The target is an ASCH domain-containing protein from Bacillaceae, and the sequence here may be just one domain of it: MINRYERIEKMGKDGTENKPIKLKEIKQLVTRQDDVAKVIKGEKTAVRRSNQFANVGDTFELQGVTLEVTHVYRQSLKEVTDADAIKEGYKDLAAYKRAISAIHGGMDWNPKLKVWVHEFKLI

Its site includes the stretch from Arg48 to Phe53, a helix bearing Ile100 and His104, and a loop from Gly105 to Leu113 that leads into a strand. The structures and binding effects described here all come from computation, and none is an experimental measurement.

The first working design is a 93-residue minibinder: GEYTYILEFDNGKVVEVSESVFNSKGAPILGIIINIILDFIDDDEDVTVSVTIIDEDGNEVELEISISDKGIKIKAFKSPEELEELLKNWDWQ

Computed backbone of the complex, before any changes:
């Protein structure tokens, strides 16, 4: 049996420190170059992340273009539609699923997975 | 190479999986682990899982993965520093 007591103690101390840990903040909302390009062109108006990165009304910049977050909500992957995929900058849901699978090394589209949806507009 | 994954859920359940994963910087491995965790919980269940990943040479990576209504949080305890940063920075999309 692996020593879980030691792992839990280390995580508790390190997990509360903010220096080495990934930041969940709005400037990290859209980072993939392909996605940034779509947002700047107006082709992508939504992004899904496993964590919440922003609140409604927050603004962020991509290569000098300013966006405003208009909606933030949770969604199960089972609820994602073709219309949602179009907002993500894909032709349809099948294309979105293929892209996500490629990004995550063949990760299955698990209907139980819940994500945070951030919708935004150019301003 | 072939990896052994030992998942211990906070309710005491232990799951052991052996799987071949080719050359990963961590992200594909995490997607697989997260899907396994989701298969063992109810849709709205919050869970914390202690994960040990063991390669053929016996090298270990130790993680904690928490899934809750706020999102997915990953912490690494025993891994090479560069791999630890990759695993900690993982997020869906």
């Amino acid at each position: 049996m692996i020593n879980r007591y030691e792992r839990i103690e280390k995580m508790g101390k390190d997990g509360t420190e903010n220096k080495p840990i990934k930041l969940k903040e709005i400037k990290q909302l859209v980072t993939r170059q392909d996605d940034v390009a779509k947002v700047i062109k107006g082709e992508k108006t939504a992004v899904r992340r496993s964590n919440q990165f922003a609140n409604v009304g927050d603004t962020f910049e991509l290569q000098g273009v300013t966006l405003e977050v208009t909606h933030v909500y949770r969604q199960s992957l089972k609820e994602v539609t073709d219309a949602d995929a179009i907002k993500e900058g894909y032709k349809d849901l099948a294309a979105y699923k293929r892209a996500i699978s490629a990004i995550h090394g063949g990760m299955d589209w698990n209907p139980k997975l819940k994500v945070w949806v951030h919708e935004f507009k150019l301003i | 190479g072939e990896y052994t994954y030992i998942l211990e859920f906070d309710n005491g359940k232990v799951v052991e999986v052996s799987e071949s994963v080719f050359n990963s910087k961590g992200a594909p491995i995490l997607g697989i682990i997260i899907n396994i965790i989701l298969d063992f919980i109810d849709d709205d269940e919050d869970v914390t899982v202690s994960v040990t990943i063991i390669d053929e040479d016996g090298n270990e990576v130790e993680l904690e993965i928490s899934i809750s209504d706020k999102g997915i949080k990953i912490k690494a305890f025993k891994s090479p520093e560069e791999l630890e940063e990759l695993l900690k920075n993982w997020d869906w999309q």

Each design mutates the working design, the best so far, and is compared with it.

The first design changes binder Asp44 to Tyr, Ser50 to Gln and Gln93 to Trp. Asp44 forms a salt bridge with target Lys114, binder Ser50 has no steady contact, and Gln93 touches target Arg49 and hydrogen-bonds to Asp35 and His104. Predicted binding is much weaker, with no reliable placement on the target. Losing the salt bridge or crowding the tail could each be responsible.

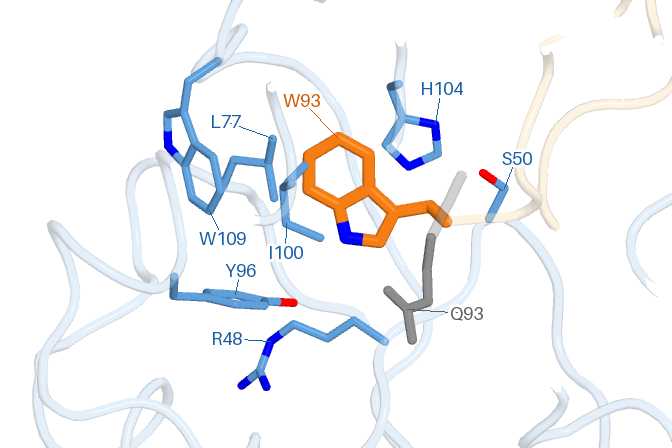
Gln93 to Trp, with the old side chain gray, the new one orange and target residues, including Arg48, Ile100 and His104, blue. Here and below, any dashes link polar atoms that lie close in one sampled model; the text follows the consensus of the predictions, so the two can differ.

Next, binder Thr52, a strand residue with no regular target contact, goes to Asp alone. This is a much poorer predicted binder. Asp52 forms a salt bridge with target Arg4, but the pose shifts, and binder Trp92 exchanges target Tyr96 for Arg49. The new charge pair may pull the binder into a less favorable position.

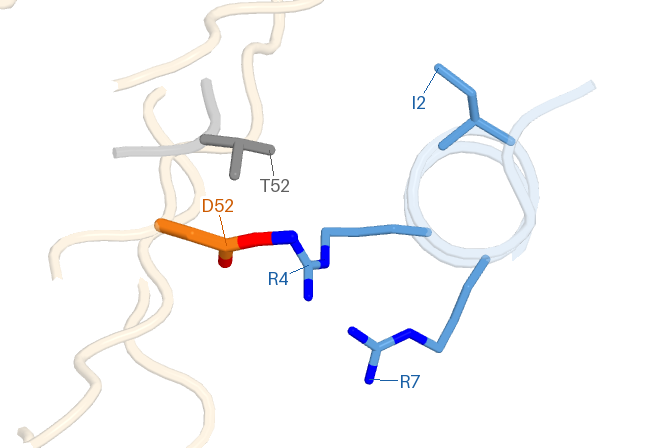
Thr52 to Asp, with target Ile2, Arg4 and Arg7.

Another design combines binder Glu8 to Lys, Asp39 to Thr and Asp43 to Trp. Glu8 is free of the target, Asp39 grazes its Asn110 and Lys112, and Asp43 pairs with its Lys78. Predicted binding falls sharply, and the docking becomes uncertain. Removing three acids plausibly suits this lysine-rich surface badly, though their effects cannot be separated.

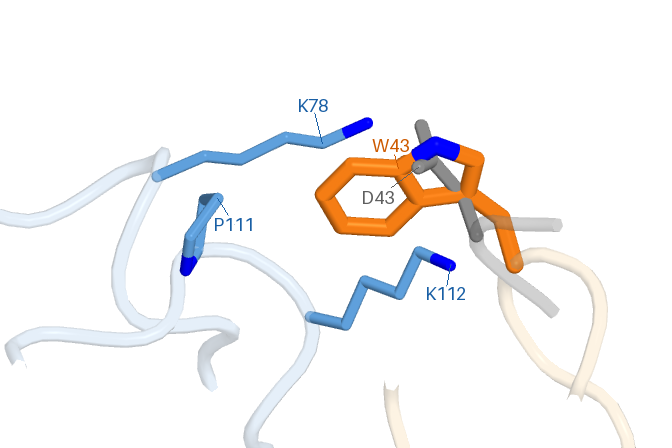
Asp43 to Trp, with target Lys78, Pro111 and Lys112.

Binder Gly31 to Lys comes with Lys88 to Trp. Gly31, in the first helix, just reaches target Met107, while Lys88 has no stable partner. The pair gives a far poorer predicted binder with no dependable pose. A lysine may not fit where glycine lets the helix approach closely, but Trp88 could also be at fault.

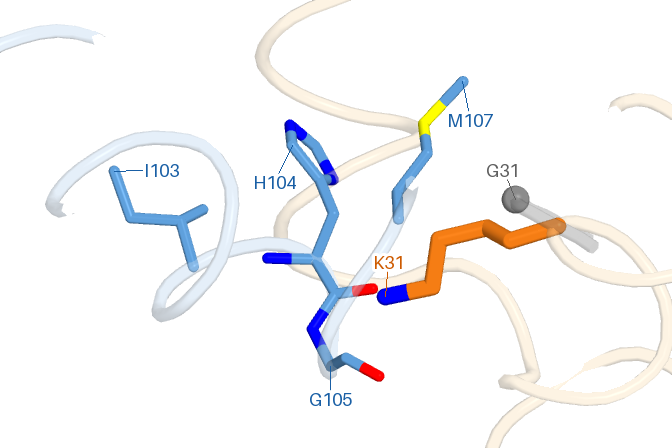
Gly31 to Lys, overlaid on the earlier pose, with target His104, Gly105 and Met107.

Binder Glu8 to Arg is paired with Leu38 to Gly. Glu8 makes no lasting contact, whereas Leu38 rests against target Asn110 and Leu113 and hydrogen-bonds through backbone to Lys112. Predicted binding is far weaker, and the complex is unresolved. Glycine removes a hydrophobic side chain and tends to loosen helices, making it the likelier cause.

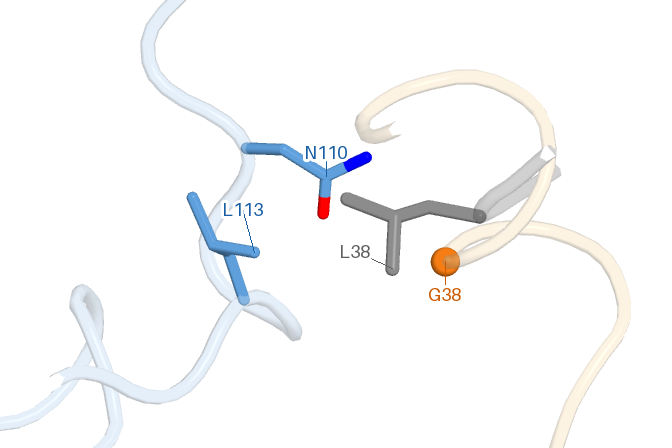
Leu38 to Gly, with target Asn110 and Leu113.

Binder Trp92 to Met is a single mutation in the tail. The tryptophan nestles among target Arg48, Ser50, Leu77, Tyr96, Ile100, Met107, Trp109, Leu113 and Val115, with backbone hydrogen bonds to Arg49 and Ser50. The result is a much poorer predicted binder that cannot be placed with confidence. Methionine is hydrophobic too, so the pocket probably also needs the size and flatness of the indole ring.

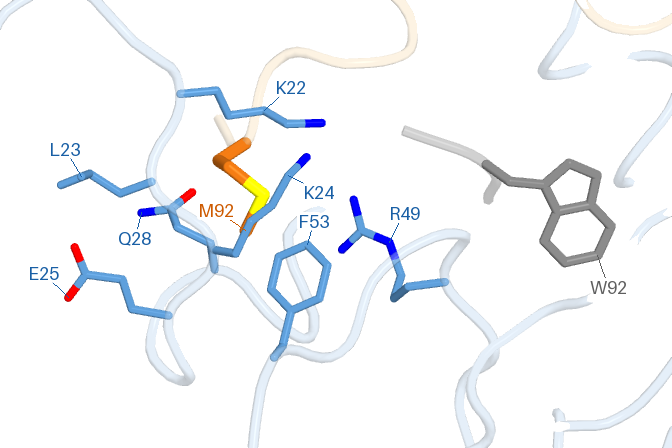
Trp92 to Met, overlaid on the earlier pose, with target Lys24, Arg49 and Phe53.

The next design takes binder Glu8 to Asp and Asp91 to Asn. Glu8 has no steady partner, but Asp91 forms salt bridges with target Lys24 and Arg49, hydrogen-bonds to Ser50 and Asn51, and touches Phe53. Predicted binding drops steeply, leaving no trustworthy pose. Asparagine keeps the shape of aspartate without its charge, which points to the salt bridges, although Asp8 is not ruled out.

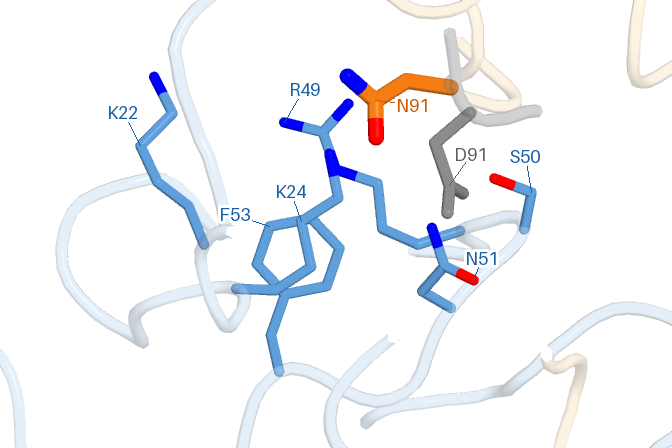
Asp91 to Asn, with target Lys24, Arg49, Ser50 and Asn51.

Binder Ile6 to Leu and Phe77 to Ile are tried together. Ile6 touches target Ile2, and Phe77 lies off the interface. Predicted binding is essentially unchanged, so the working design stays. Neither new residue holds a target contact. Binder Phe40 gains packing against target Arg7, while binder Lys13 and Glu16 approach like charges and Gln93 loses its bond to target Asp35. These small changes may cancel.

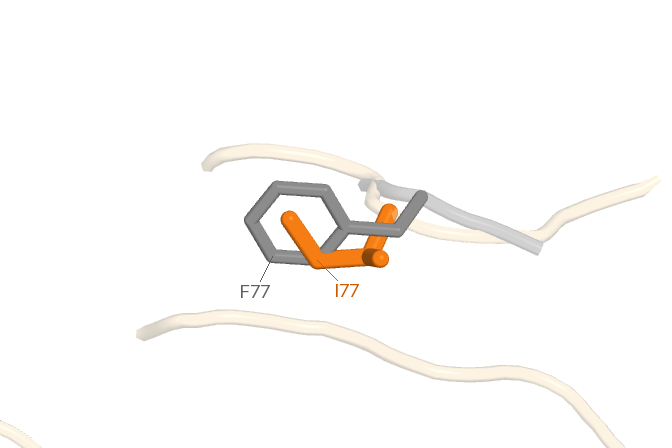
Phe77 to Ile, with the old binder overlaid on the new pose and no target residue near enough to draw.

Binder Lys70 to Arg, Trp90 to Tyr and Asp91 to Glu all preserve chemical class. Lys70 has a backbone hydrogen bond with target Trp116, Trp90 leans on His104, and Asp91 bridges Lys24 and Arg49. This design is a far poorer predicted binder, with no settled position. Glutamate may be too long for the polar network around position 91, but either other mutation could contribute.

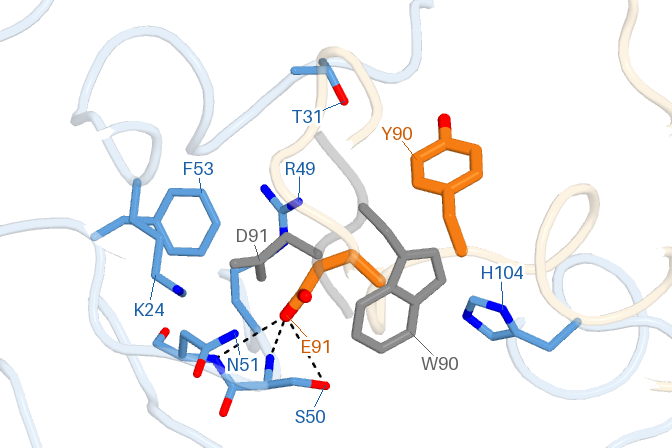
Asp91 to Glu and Trp90 to Tyr, with target Lys24, Arg49, Phe53 and His104.

Then come binder Ile34 to Leu, Thr52 to Tyr and Asp69 to Tyr. Ile34 brushes target Met107 and Leu113, Thr52 has no firm contact, and Asp69 makes a backbone hydrogen bond with Arg74. Predicted binding is much weaker, and no clear complex emerges. The contacts do not single out a cause.

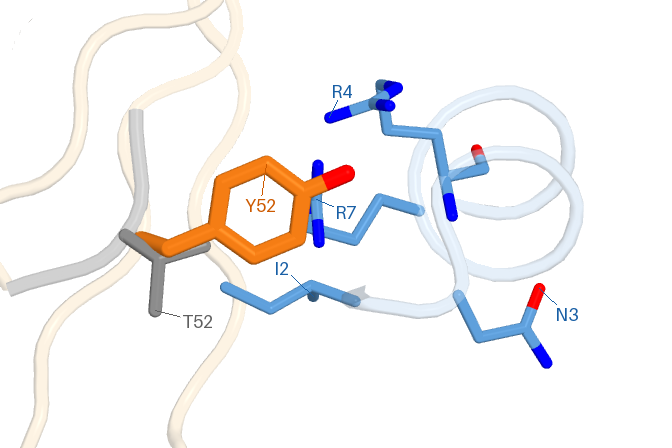
Thr52 to Tyr, overlaid on the earlier pose, with target Ile2, Arg4 and Arg7.

Binder Trp92, which fills the pocket lined by target Ile100, Met107 and Val115, now goes to Glu. Predicted binding weakens greatly, and the pose is indeterminate. Like methionine, glutamate probably leaves the pocket underfilled, and it also brings a charge into largely nonpolar surroundings.

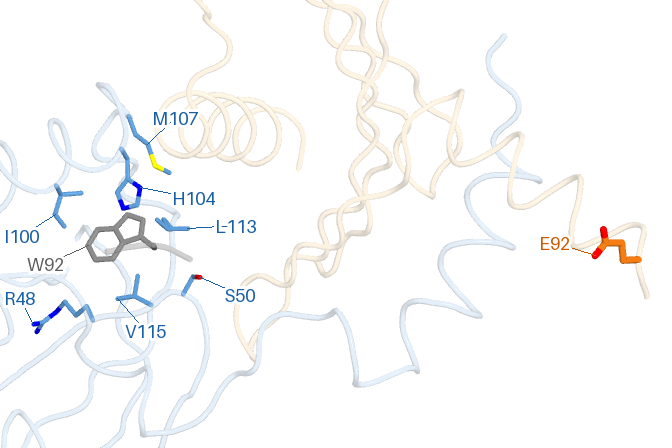
Trp92 to Glu, overlaid on the earlier pose, with target Arg48, Ile100, Met107 and Val115.

Binder Leu38 to Arg, on its own, replaces the side chain lying against target Asn110 and Leu113. It yields a much poorer predicted binder without a credible docking. Arginine is long and charged, and would sit near target Lys112. Together with the glycine design, this suggests a need for compact hydrophobic packing here.

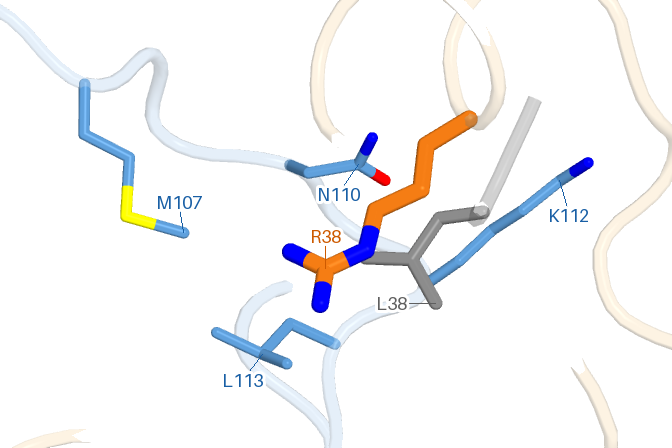
Leu38 to Arg, overlaid on the earlier pose, with target Asn110, Lys112 and Leu113.

Binder Ala27 to Glu and Ile32 to Lys alter two residues that make no sustained target contact. Predicted binding is stronger, and this becomes the working design. Glu27 stays free, while Lys32 meets target Gly106. The pose shifts, and binder Asn35 and Asp39 gain hydrogen bonds to the target's Asp108 backbone and Asn110. Binder Pro28 leaves target Gly105, Asp91 loses one bond to Ser50, and Trp92 trades Tyr96 for Arg49. Better seating of the helix along the target loop may explain the gain, but neither mutation can be credited alone.

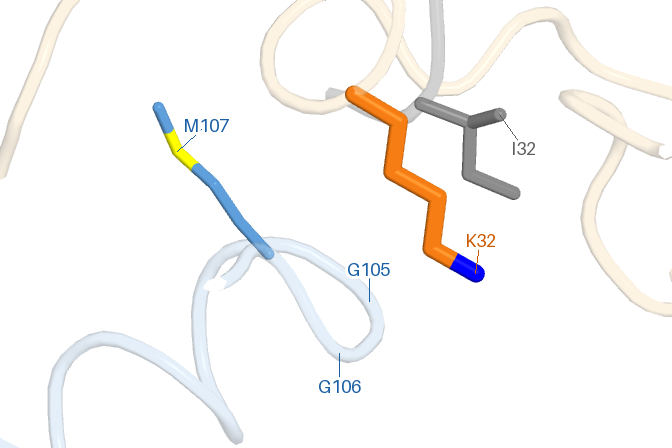
Ile32 to Lys, with target Gly105, Gly106 and Met107.

On that background, binder Ile41 goes to Glu, Glu60 to Gln and Ile72 to Phe. Ile41 has a backbone hydrogen bond with target Lys112, Glu60 has no contact, and Ile72 sits against target Ser50 with a backbone bond to Asn51. The design is a far poorer predicted binder. Phe72 reaches target Leu113, but both backbone bonds go, and binder Lys32 and Asn35 lose packing against the target loop. The larger ring may push the binder out of register, though Glu41 could too.

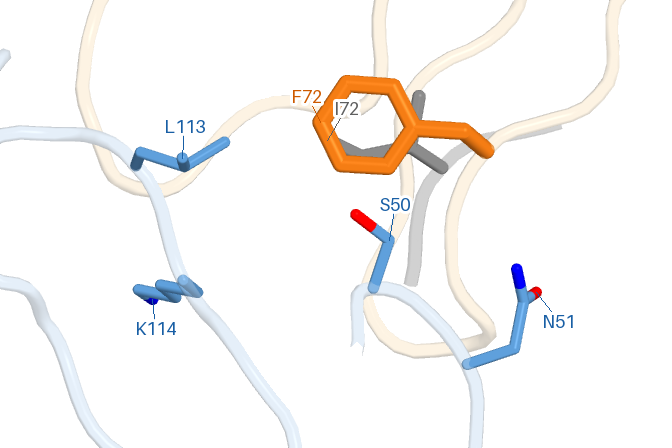
Ile72 to Phe, with target Ser50, Asn51 and Leu113.

Binder Pro28 to Ser and Ile29 to Pro move a proline one step along its loop. Pro28 now has no steady contact, and Ile29 skims target His104 and Gly105. Predicted binding is much weaker. Ser28 touches His104 and Pro29 holds no contact, while the shifted pose costs packing at binder Lys32, Asn35 and Asp91. Proline restricts the backbone, so moving it may redirect the helix that follows.

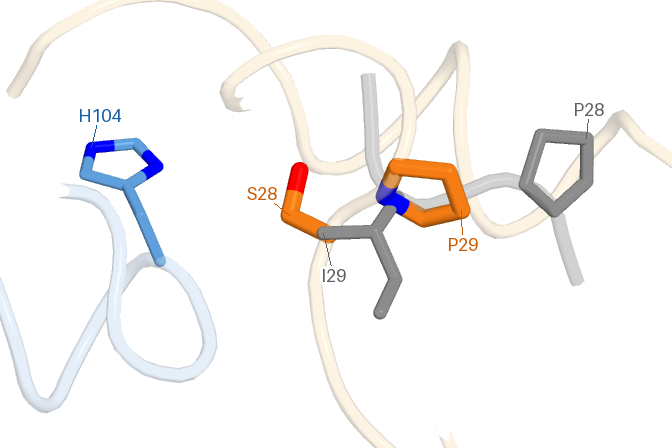
Pro28 to Ser and Ile29 to Pro, with the old binder overlaid on the new pose, beside target His104.

Binder Phe77, away from the target in the fifth strand, goes to Val. This is a better predicted binder and becomes the working design. The pose shifts, but Val77 makes no steady contact either, so the interface offers no explanation. Any effect is probably indirect, and the neutral result with Ile77, on another background and alongside Leu6, cautions against assuming that any smaller residue helps.

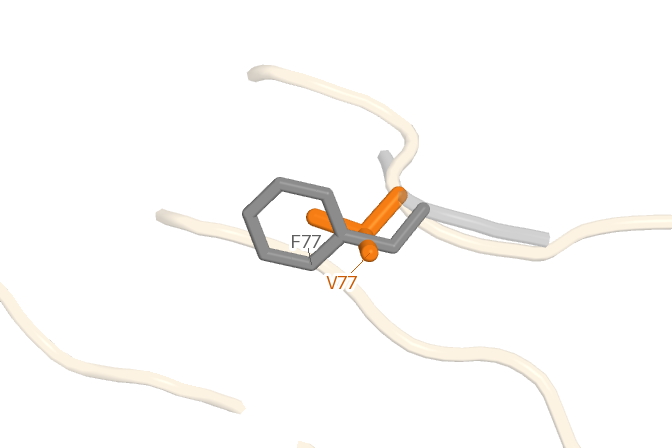
Phe77 to Val, with no target residue near enough to draw.

Binder Ile36 to Ala, Lys75 to Leu and Ala76 to Lys change three residues with no consistent target contact. Predicted binding is stronger, and all three are carried forward. The new side chains also stay off the target, but binder Ile72 gains a backbone-to-backbone hydrogen bond with target Ser50, and binder Lys73 bonds to Asn51. The mutations may collectively align the fifth strand better with this target segment.

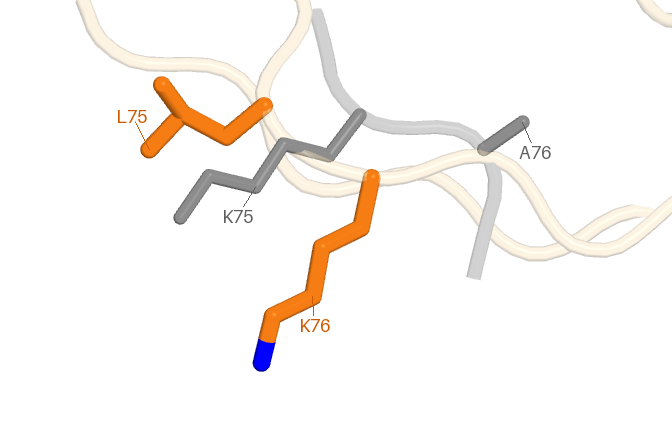
Lys75 to Leu and Ala76 to Lys, with no target residue near enough to draw.

Binder Lys32 to Glu is combined with Ile72 to Met. Lys32 now only grazes target Gly105 to Met107, while Ile72 lies against Ser50 and hydrogen-bonds through backbone to it and Asn51. Predicted binding is far weaker, with no convincing pose. Methionine, like phenylalanine, lacks the beta branching that helps isoleucine hold a strand extended, but the charge reversal at position 32 may matter as well.

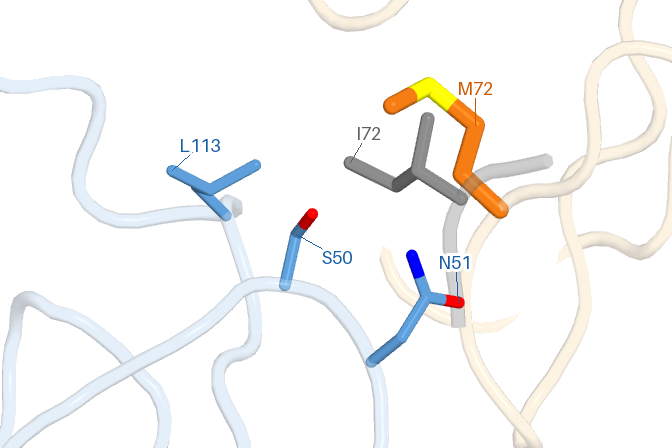
Ile72 to Met, overlaid on the earlier pose, with target Ser50, Asn51 and Leu113.

The best design overall carries Glu27, Lys32, Ala36, Leu75, Lys76 and Val77. It is a far better predicted binder than the start, with a confidently modelled interface: GEYTYILEFDNGKVVEVSESVFNSKGEPILGKIINAILDFIDDDEDVTVSVTIIDEDGNEVELEISISDKGIKILKVKSPEELEELLKNWDWQ

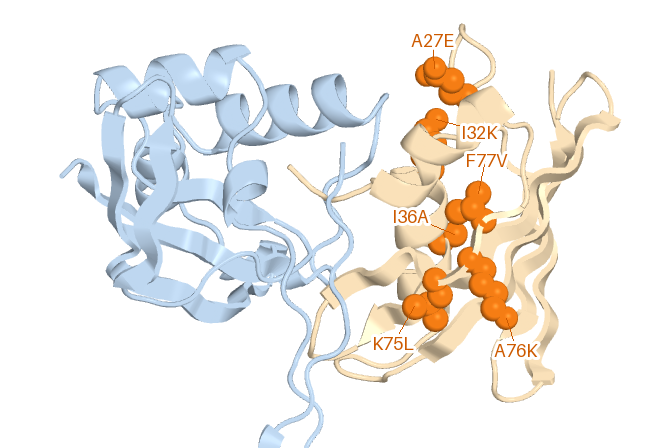
The final complex, with the target pale blue, the binder pale orange and the side chains that differ from the start as orange spheres.

Against this target, the predictions favor a large aromatic at binder position 92, filling the pocket around target Ile100, Met107 and Trp109, and a compact hydrophobe at 38 against target Leu113. Single mutations support both. Less certainly, since the evidence comes from combined mutations, they favor a short acid at binder 91 facing target Lys24 and Arg49, an acid at 44 for target Lys114, and isoleucine at 72 beside target Ser50. Polar side chains at binder 35, 39 and 73 and backbone bonds at 41, 69 and 70 support these anchors.

The predicted gains come from mutating positions that had no steady target contact, apparently improving how the existing interface sits. The predictions disfavor replacing the anchors, placing an acid at binder 52 or moving the proline before the first helix, and a new contact is of little value if stronger ones are lost to make it.